Antibody Fv design against a Bacillota cation transporter

This site offered a binder little to grip. It consisted mostly of two loops rich in small residues, where exposed backbone and modest nonpolar patches lay beside a few polar side chains. The problem was to cover those patches while still satisfying the polar groups around them.

The target was a cation transporter from Bacillota, possibly a single domain of it: MKKETLEVTGMTCAACAKAVERHVNKVPGVVSANVNLATERLTVEYDETAAGISDIYEAVKKAGYGIREIQKKGRLSYP

The starting antibody Fv was: VH: EVKLLESGGGLVKPGGSLKLSCTASGITVSNIHMSWVRQIPEKRLEWVASIYVNGALVYPDSVAGRFTISRDNVRNILYLQMSSLRSEDTALYYCARLSDDDYWGQGTLVTVSS VL: DIVMTQAAFSNPVTLGTSASISCRSTKSLLQSDGKIYFYWYLQKPGQSPQLLIYQVSKRASGVPNRFSSSGSGTDFTLRISRVEAEDVGVYYCAQRHNHLFTFGGGTKLEIK

Numbering ran sequentially along each chain, not by an antibody scheme. All structures and binding effects here were predictions, plausible estimates that were never measured. Binder residues are marked heavy-chain or light-chain, and each mutant was compared with the parent, the best design up to that point.

Mutant 1. Heavy-chain Y52Q replaced a CDR-H2 tyrosine that lay against target P28 and A50. Predicted affinity worsened sharply. The model could not place the mutant reliably, so its contacts were unknown. A flexible, polar glutamine probably could not stand in for a flat ring spanning both target loops.

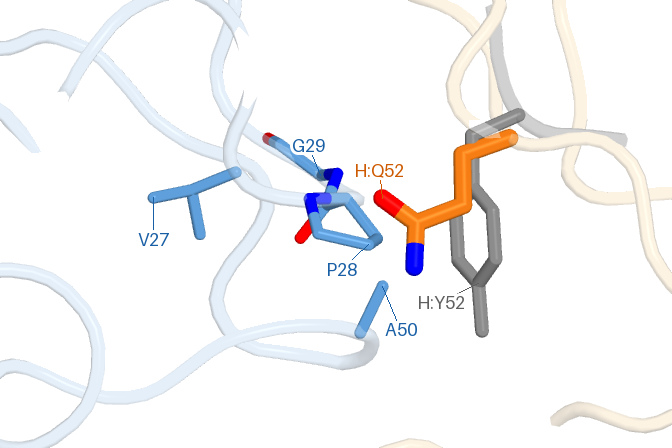
Heavy-chain Y52Q overlaid on the parent's pose near target P28 and A50, with the old side chain gray, the new one orange and target residues blue. Only one of the repeated predictions is pictured each time, with dashes for its possible hydrogen bonds; the text counts only contacts that most of the models share.

Mutant 2. Light-chain H99I removed a CDR-L3 histidine that hydrogen-bonded to the backbone of target P28 and A50 and touched P28 and D55. In silico, affinity fell far below the parent's. No dependable complex emerged. Isoleucine lacked both the hydrogen-bonding groups and the flat shape of histidine, and either loss might have mattered.

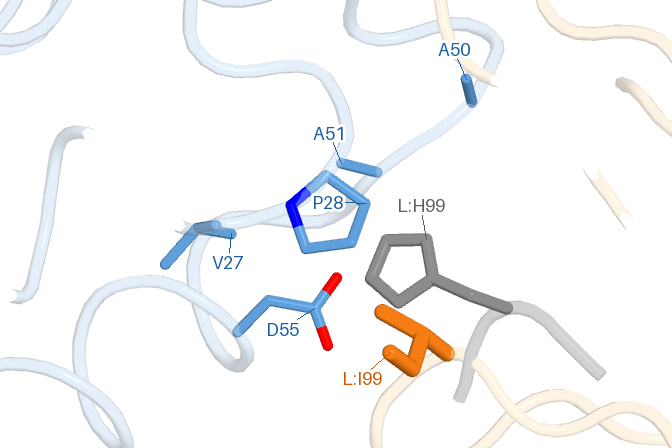
Light-chain H99I beside target P28, A50 and D55.

Mutant 3. Heavy-chain Y52W put a larger aromatic in place of the tyrosine on target P28 and A50. The swap greatly decreased predicted affinity. The binding mode became uncertain, suggesting that aromatic character alone was insufficient and that the indole fitted the space poorly.

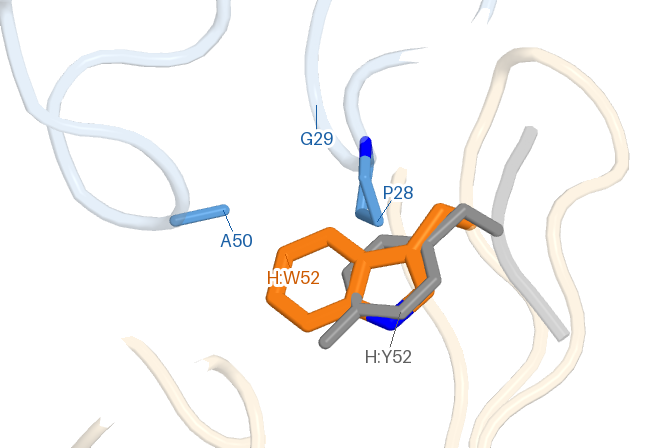
Heavy-chain Y52W beside target P28, G29 and A50.

Mutant 4. Heavy-chain S99D changed a CDR-H3 serine that only grazed target T49. Judged against the parent, it conferred diminished binding in the model. The aspartate did pack against T49, but may have paid for bringing a charge into the interface without a partner.

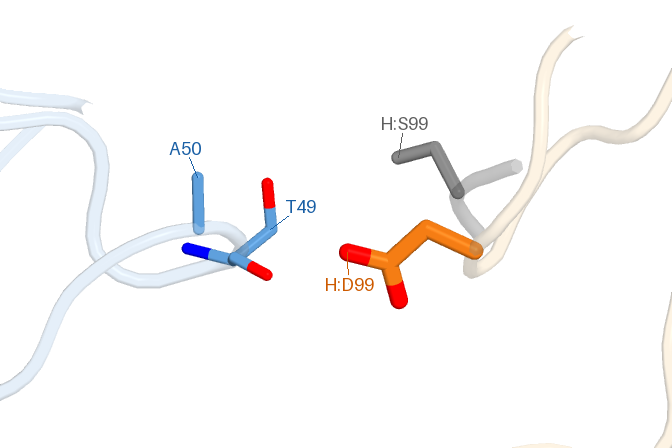
Heavy-chain S99D beside target T49 and A50.

Mutant 5. Light-chain R96L replaced a CDR-L3 arginine that hydrogen-bonded to the backbone of target T49 and A50 and rested on A50. The complex was predicted to form far less readily. No trustworthy pose was found, plausibly because leucine could not donate hydrogen bonds to the loop's carbonyls.

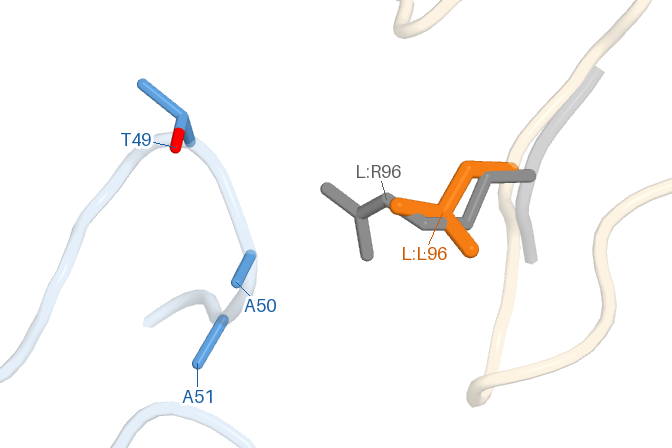
Light-chain R96L overlaid on the parent's pose near target T49, A50 and A51.

Mutant 6. Light-chain Q31R changed a CDR-L1 glutamine that had no consistent contact with the target. Predicted affinity improved, and this mutant became the parent. The arginine formed a salt bridge with target D55 and a hydrogen bond with S54, while light-chain D33 gained hydrogen bonds to S54 and the I53 backbone. These links to the start of a target helix apparently outweighed light-chain H99 losing its bond to P28 and its contact with D55.

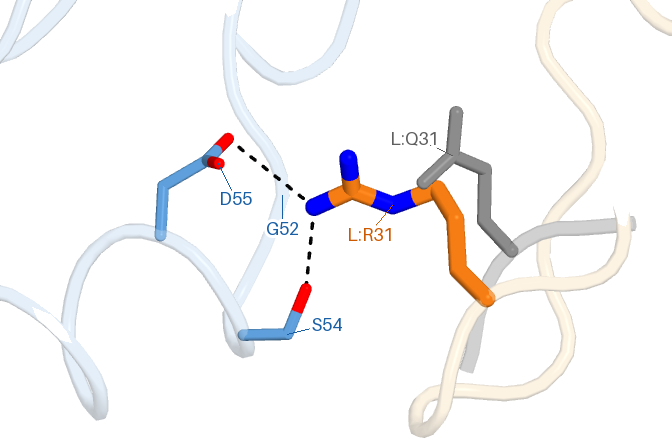
Light-chain Q31R beside target S54 and D55.

Mutant 7. Heavy-chain Y52I exchanged the ring on target P28 and A50 for a branched aliphatic group. Computed affinity declined steeply relative to the parent. The mutant had no well-defined placement, so hydrophobicity without tyrosine's reach and shape seemed inadequate.

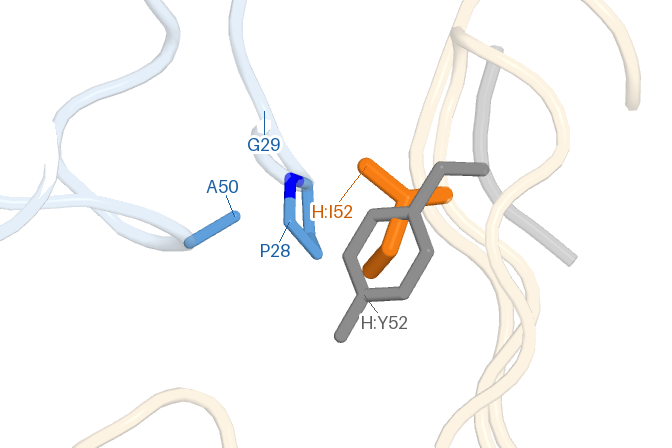
Heavy-chain Y52I beside target P28, G29 and A50.

Mutant 8. Light-chain D33T replaced the CDR-L1 aspartate that hydrogen-bonded to the backbone of target I53 and S54 and to the S54 side chain. The swap cut predicted affinity severely. The model settled on no convincing complex. Carboxylates suit the free backbone amides at the start of a helix, a role that neutral threonine probably could not fill.

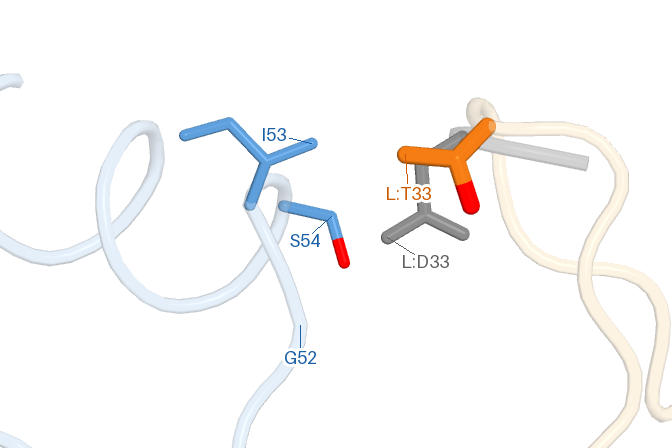
Light-chain D33T beside target G52, I53 and S54.

Mutant 9. Light-chain R96W substituted tryptophan for the arginine bonded to the backbone of target T49 and A50. Against the parent, modelled binding was much diminished. The pose was again unreliable. A rigid, bulky indole presumably could not reach the carbonyls as the flexible arginine had.

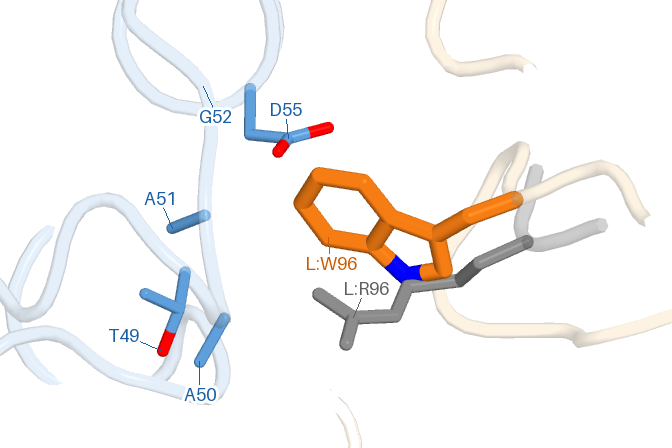
Light-chain R96W beside target T49, A50, A51 and D55.

Mutant 10. Light-chain R31Y removed the arginine paired with target S54 and D55. The complex was expected to form less readily. Tyrosine only brushed those residues, and light-chain D33 lost its bonds to the S54 side chain and I53 backbone. This mirrored mutant 6 and suggested that the salt bridge helped seat the rest of CDR-L1.

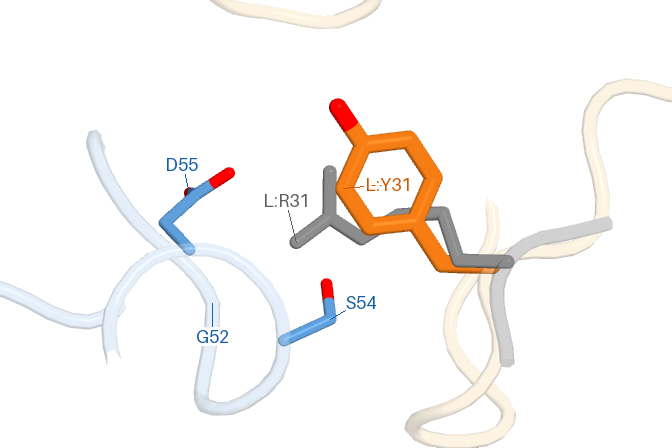
Light-chain R31Y beside target S54 and D55.

Mutant 11. Heavy-chain A56F enlarged a CDR-H2 alanine that sat against target P28. Predicted affinity worsened greatly. The ring touched target K26 as well as P28, and neighbouring residues gained some packing. However, hydrogen bonds were lost from heavy-chain H33 to target D47, heavy-chain N54 to target N25, and light-chain D33 to target I53. The added bulk likely shifted the whole interface.

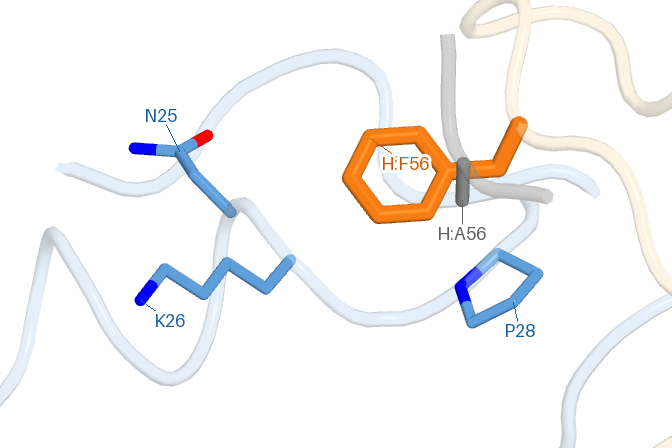
Heavy-chain A56F beside target N25, K26 and P28.

Mutant 12. Heavy-chain Y52P put proline in place of the tyrosine covering target P28 and A50. In silico, affinity dropped well below the parent's. No credible pose resulted. Proline gave up most of the contact surface and may also have distorted CDR-H2.

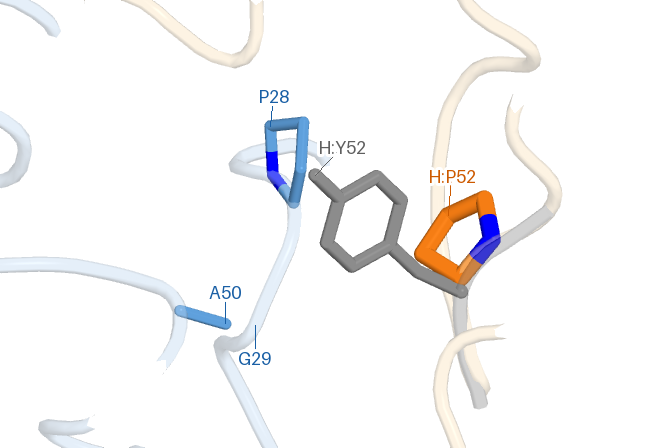
Heavy-chain Y52P overlaid on the parent's pose near target P28, G29 and A50.

Mutant 13. Heavy-chain H33W replaced a CDR-H1 histidine that hydrogen-bonded to target D47. The swap increased predicted affinity and was carried forward with light-chain Q31R. Tryptophan hydrogen-bonded to target T49 and covered T49 and A50, and light-chain H99 regained its bond to target P28. Broader coverage with a retained donor probably outweighed the lost bonds to D47, from light-chain D33 to target I53 and S54, and from light-chain Y37 to target E48. Light-chain K35 also came close to the like-charged target K2.

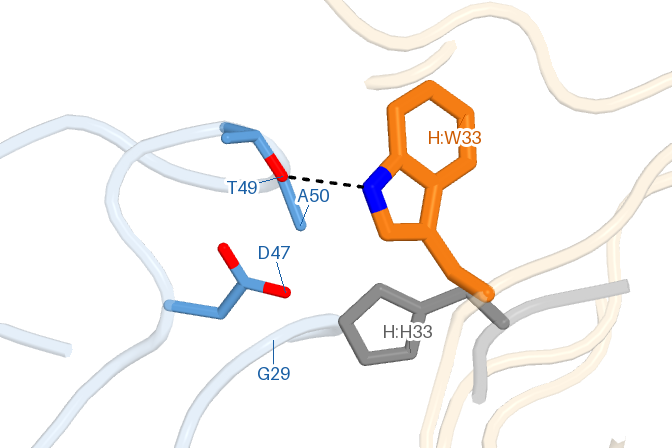
Heavy-chain H33W beside target D47, T49 and A50.

Mutant 14. Heavy-chain Y52H placed a smaller, more polar ring where tyrosine met target P28 and A50. Judged against the parent, predicted binding was far weaker. The mutant could not be positioned with confidence. Together with the earlier swaps here, this pointed to a need for tyrosine's particular size and shape.

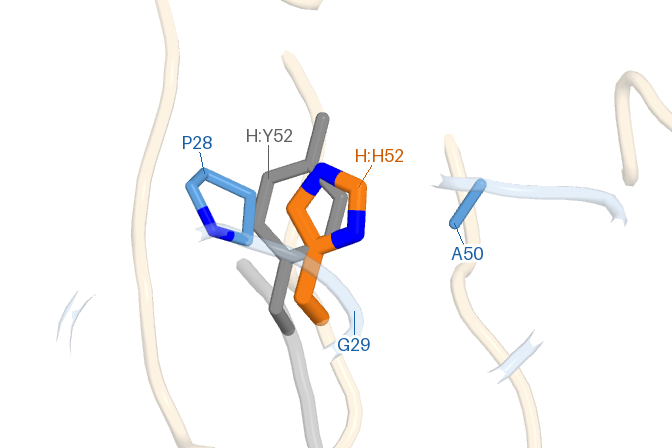
Heavy-chain Y52H beside target P28, G29 and A50.

Mutant 15. Light-chain H99F replaced the histidine that bonded to the backbone of target P28 and A50 and touched P28 and D55. The complex was predicted to form more readily, and this mutant became the parent. Phenylalanine packed against target V27, P28, A51 and D55, and heavy-chain N54 gained contact with target P28 and G29. Light-chain R96 lost its T49 bond and A50 packing, and light-chain K35 no longer lay near target K2. Given the result with isoleucine, a flat ring seemed to matter more here than hydrogen bonding.

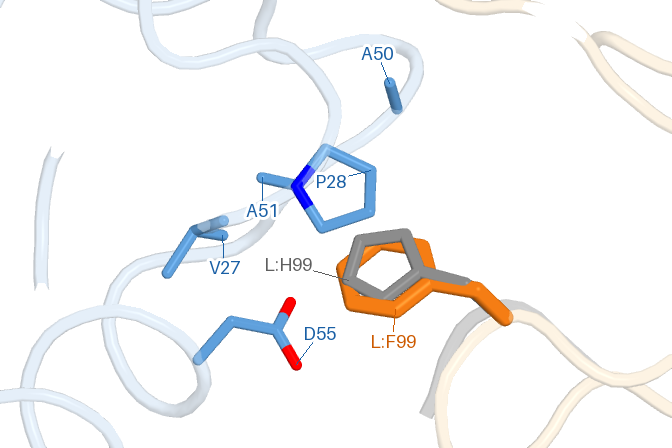
Light-chain H99F beside target V27, P28, A51 and D55.

Mutant 16. Light-chain R96L was made again, now in a parent whose arginine bonded only to the backbone of target A50. Predicted affinity worsened, though less than in mutant 5. Leucine packed against A50, and light-chain D33 and Y37 recovered bonds to target I53 and E48, but heavy-chain N54 lost its new contacts. The intervening swaps may have cushioned the loss, yet packing still seemed a poor substitute for the backbone bond.

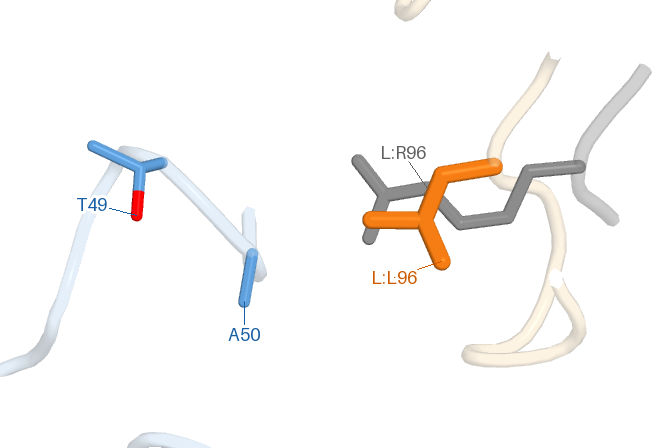
Light-chain R96L beside target T49 and A50.

Mutant 17. Light-chain K35L changed a CDR-L1 lysine with no lasting target contact. Computed affinity was on par with the parent's, and the swap was not kept. Leucine also stayed clear of the target, which likely explained the indifference, although light-chain R96 regained its bond to target T49.

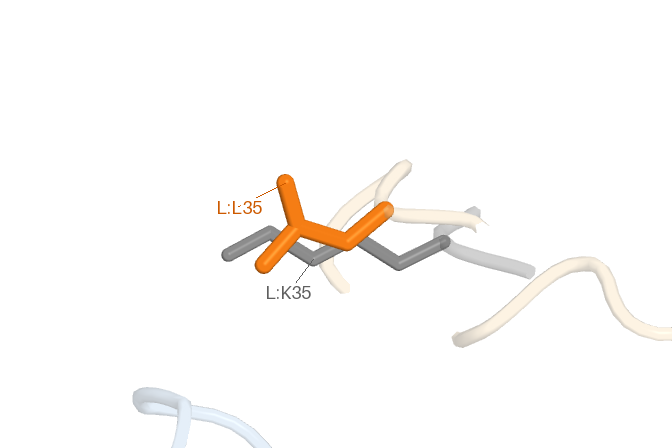
Light-chain K35L, with no target residue close enough to be drawn.

The best design was mutant 15, carrying light-chain Q31R, heavy-chain H33W and light-chain H99F. It had a confidently modelled interface and was predicted to bind far better than the starting Fv.

Its sequence was: VH: EVKLLESGGGLVKPGGSLKLSCTASGITVSNIWMSWVRQIPEKRLEWVASIYVNGALVYPDSVAGRFTISRDNVRNILYLQMSSLRSEDTALYYCARLSDDDYWGQGTLVTVSS VL: DIVMTQAAFSNPVTLGTSASISCRSTKSLLRSDGKIYFYWYLQKPGQSPQLLIYQVSKRASGVPNRFSSSGSGTDFTLRISRVEAEDVGVYYCAQRHNFLFTFGGGTKLEIK

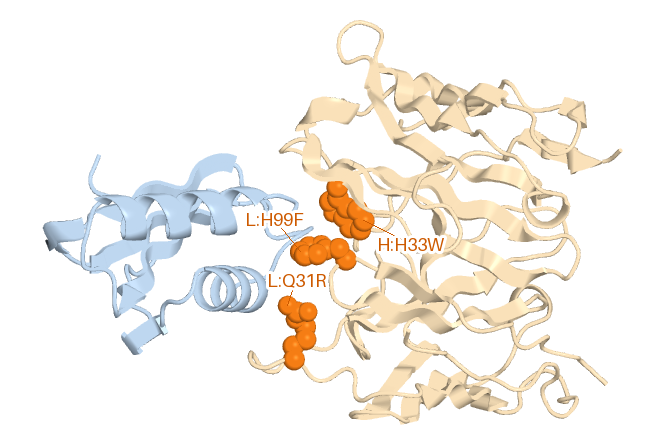
The final complex, with the target pale blue, the binder pale orange and the side chains that differ from the start as orange spheres.

The predictions favored well-fitted aromatic rings over the target's two loops: heavy-chain Y52 across P28 and A50, heavy-chain W33 on T49 and A50, and light-chain F99 against V27, P28 and A51. Around these they favored matched polar groups: arginine at light-chain 31 for target D55 and S54, aspartate at light-chain 33 for S54, and arginine at light-chain 96 for the A50 backbone. Heavy-chain N54 bonded to the backbone of target N25, V27, G29 and V30, but was never varied.

They disfavored every tested replacement of heavy-chain Y52, a bulky ring at heavy-chain 56, an acid at heavy-chain 99, isoleucine at light-chain 99, and the neutral swaps tried for light-chain R31, D33 and R96. Added contact tended to help in the model when the side chain suited the local shape and charge, and bulk that displaced neighbouring hydrogen bonds without supplying its own was best avoided.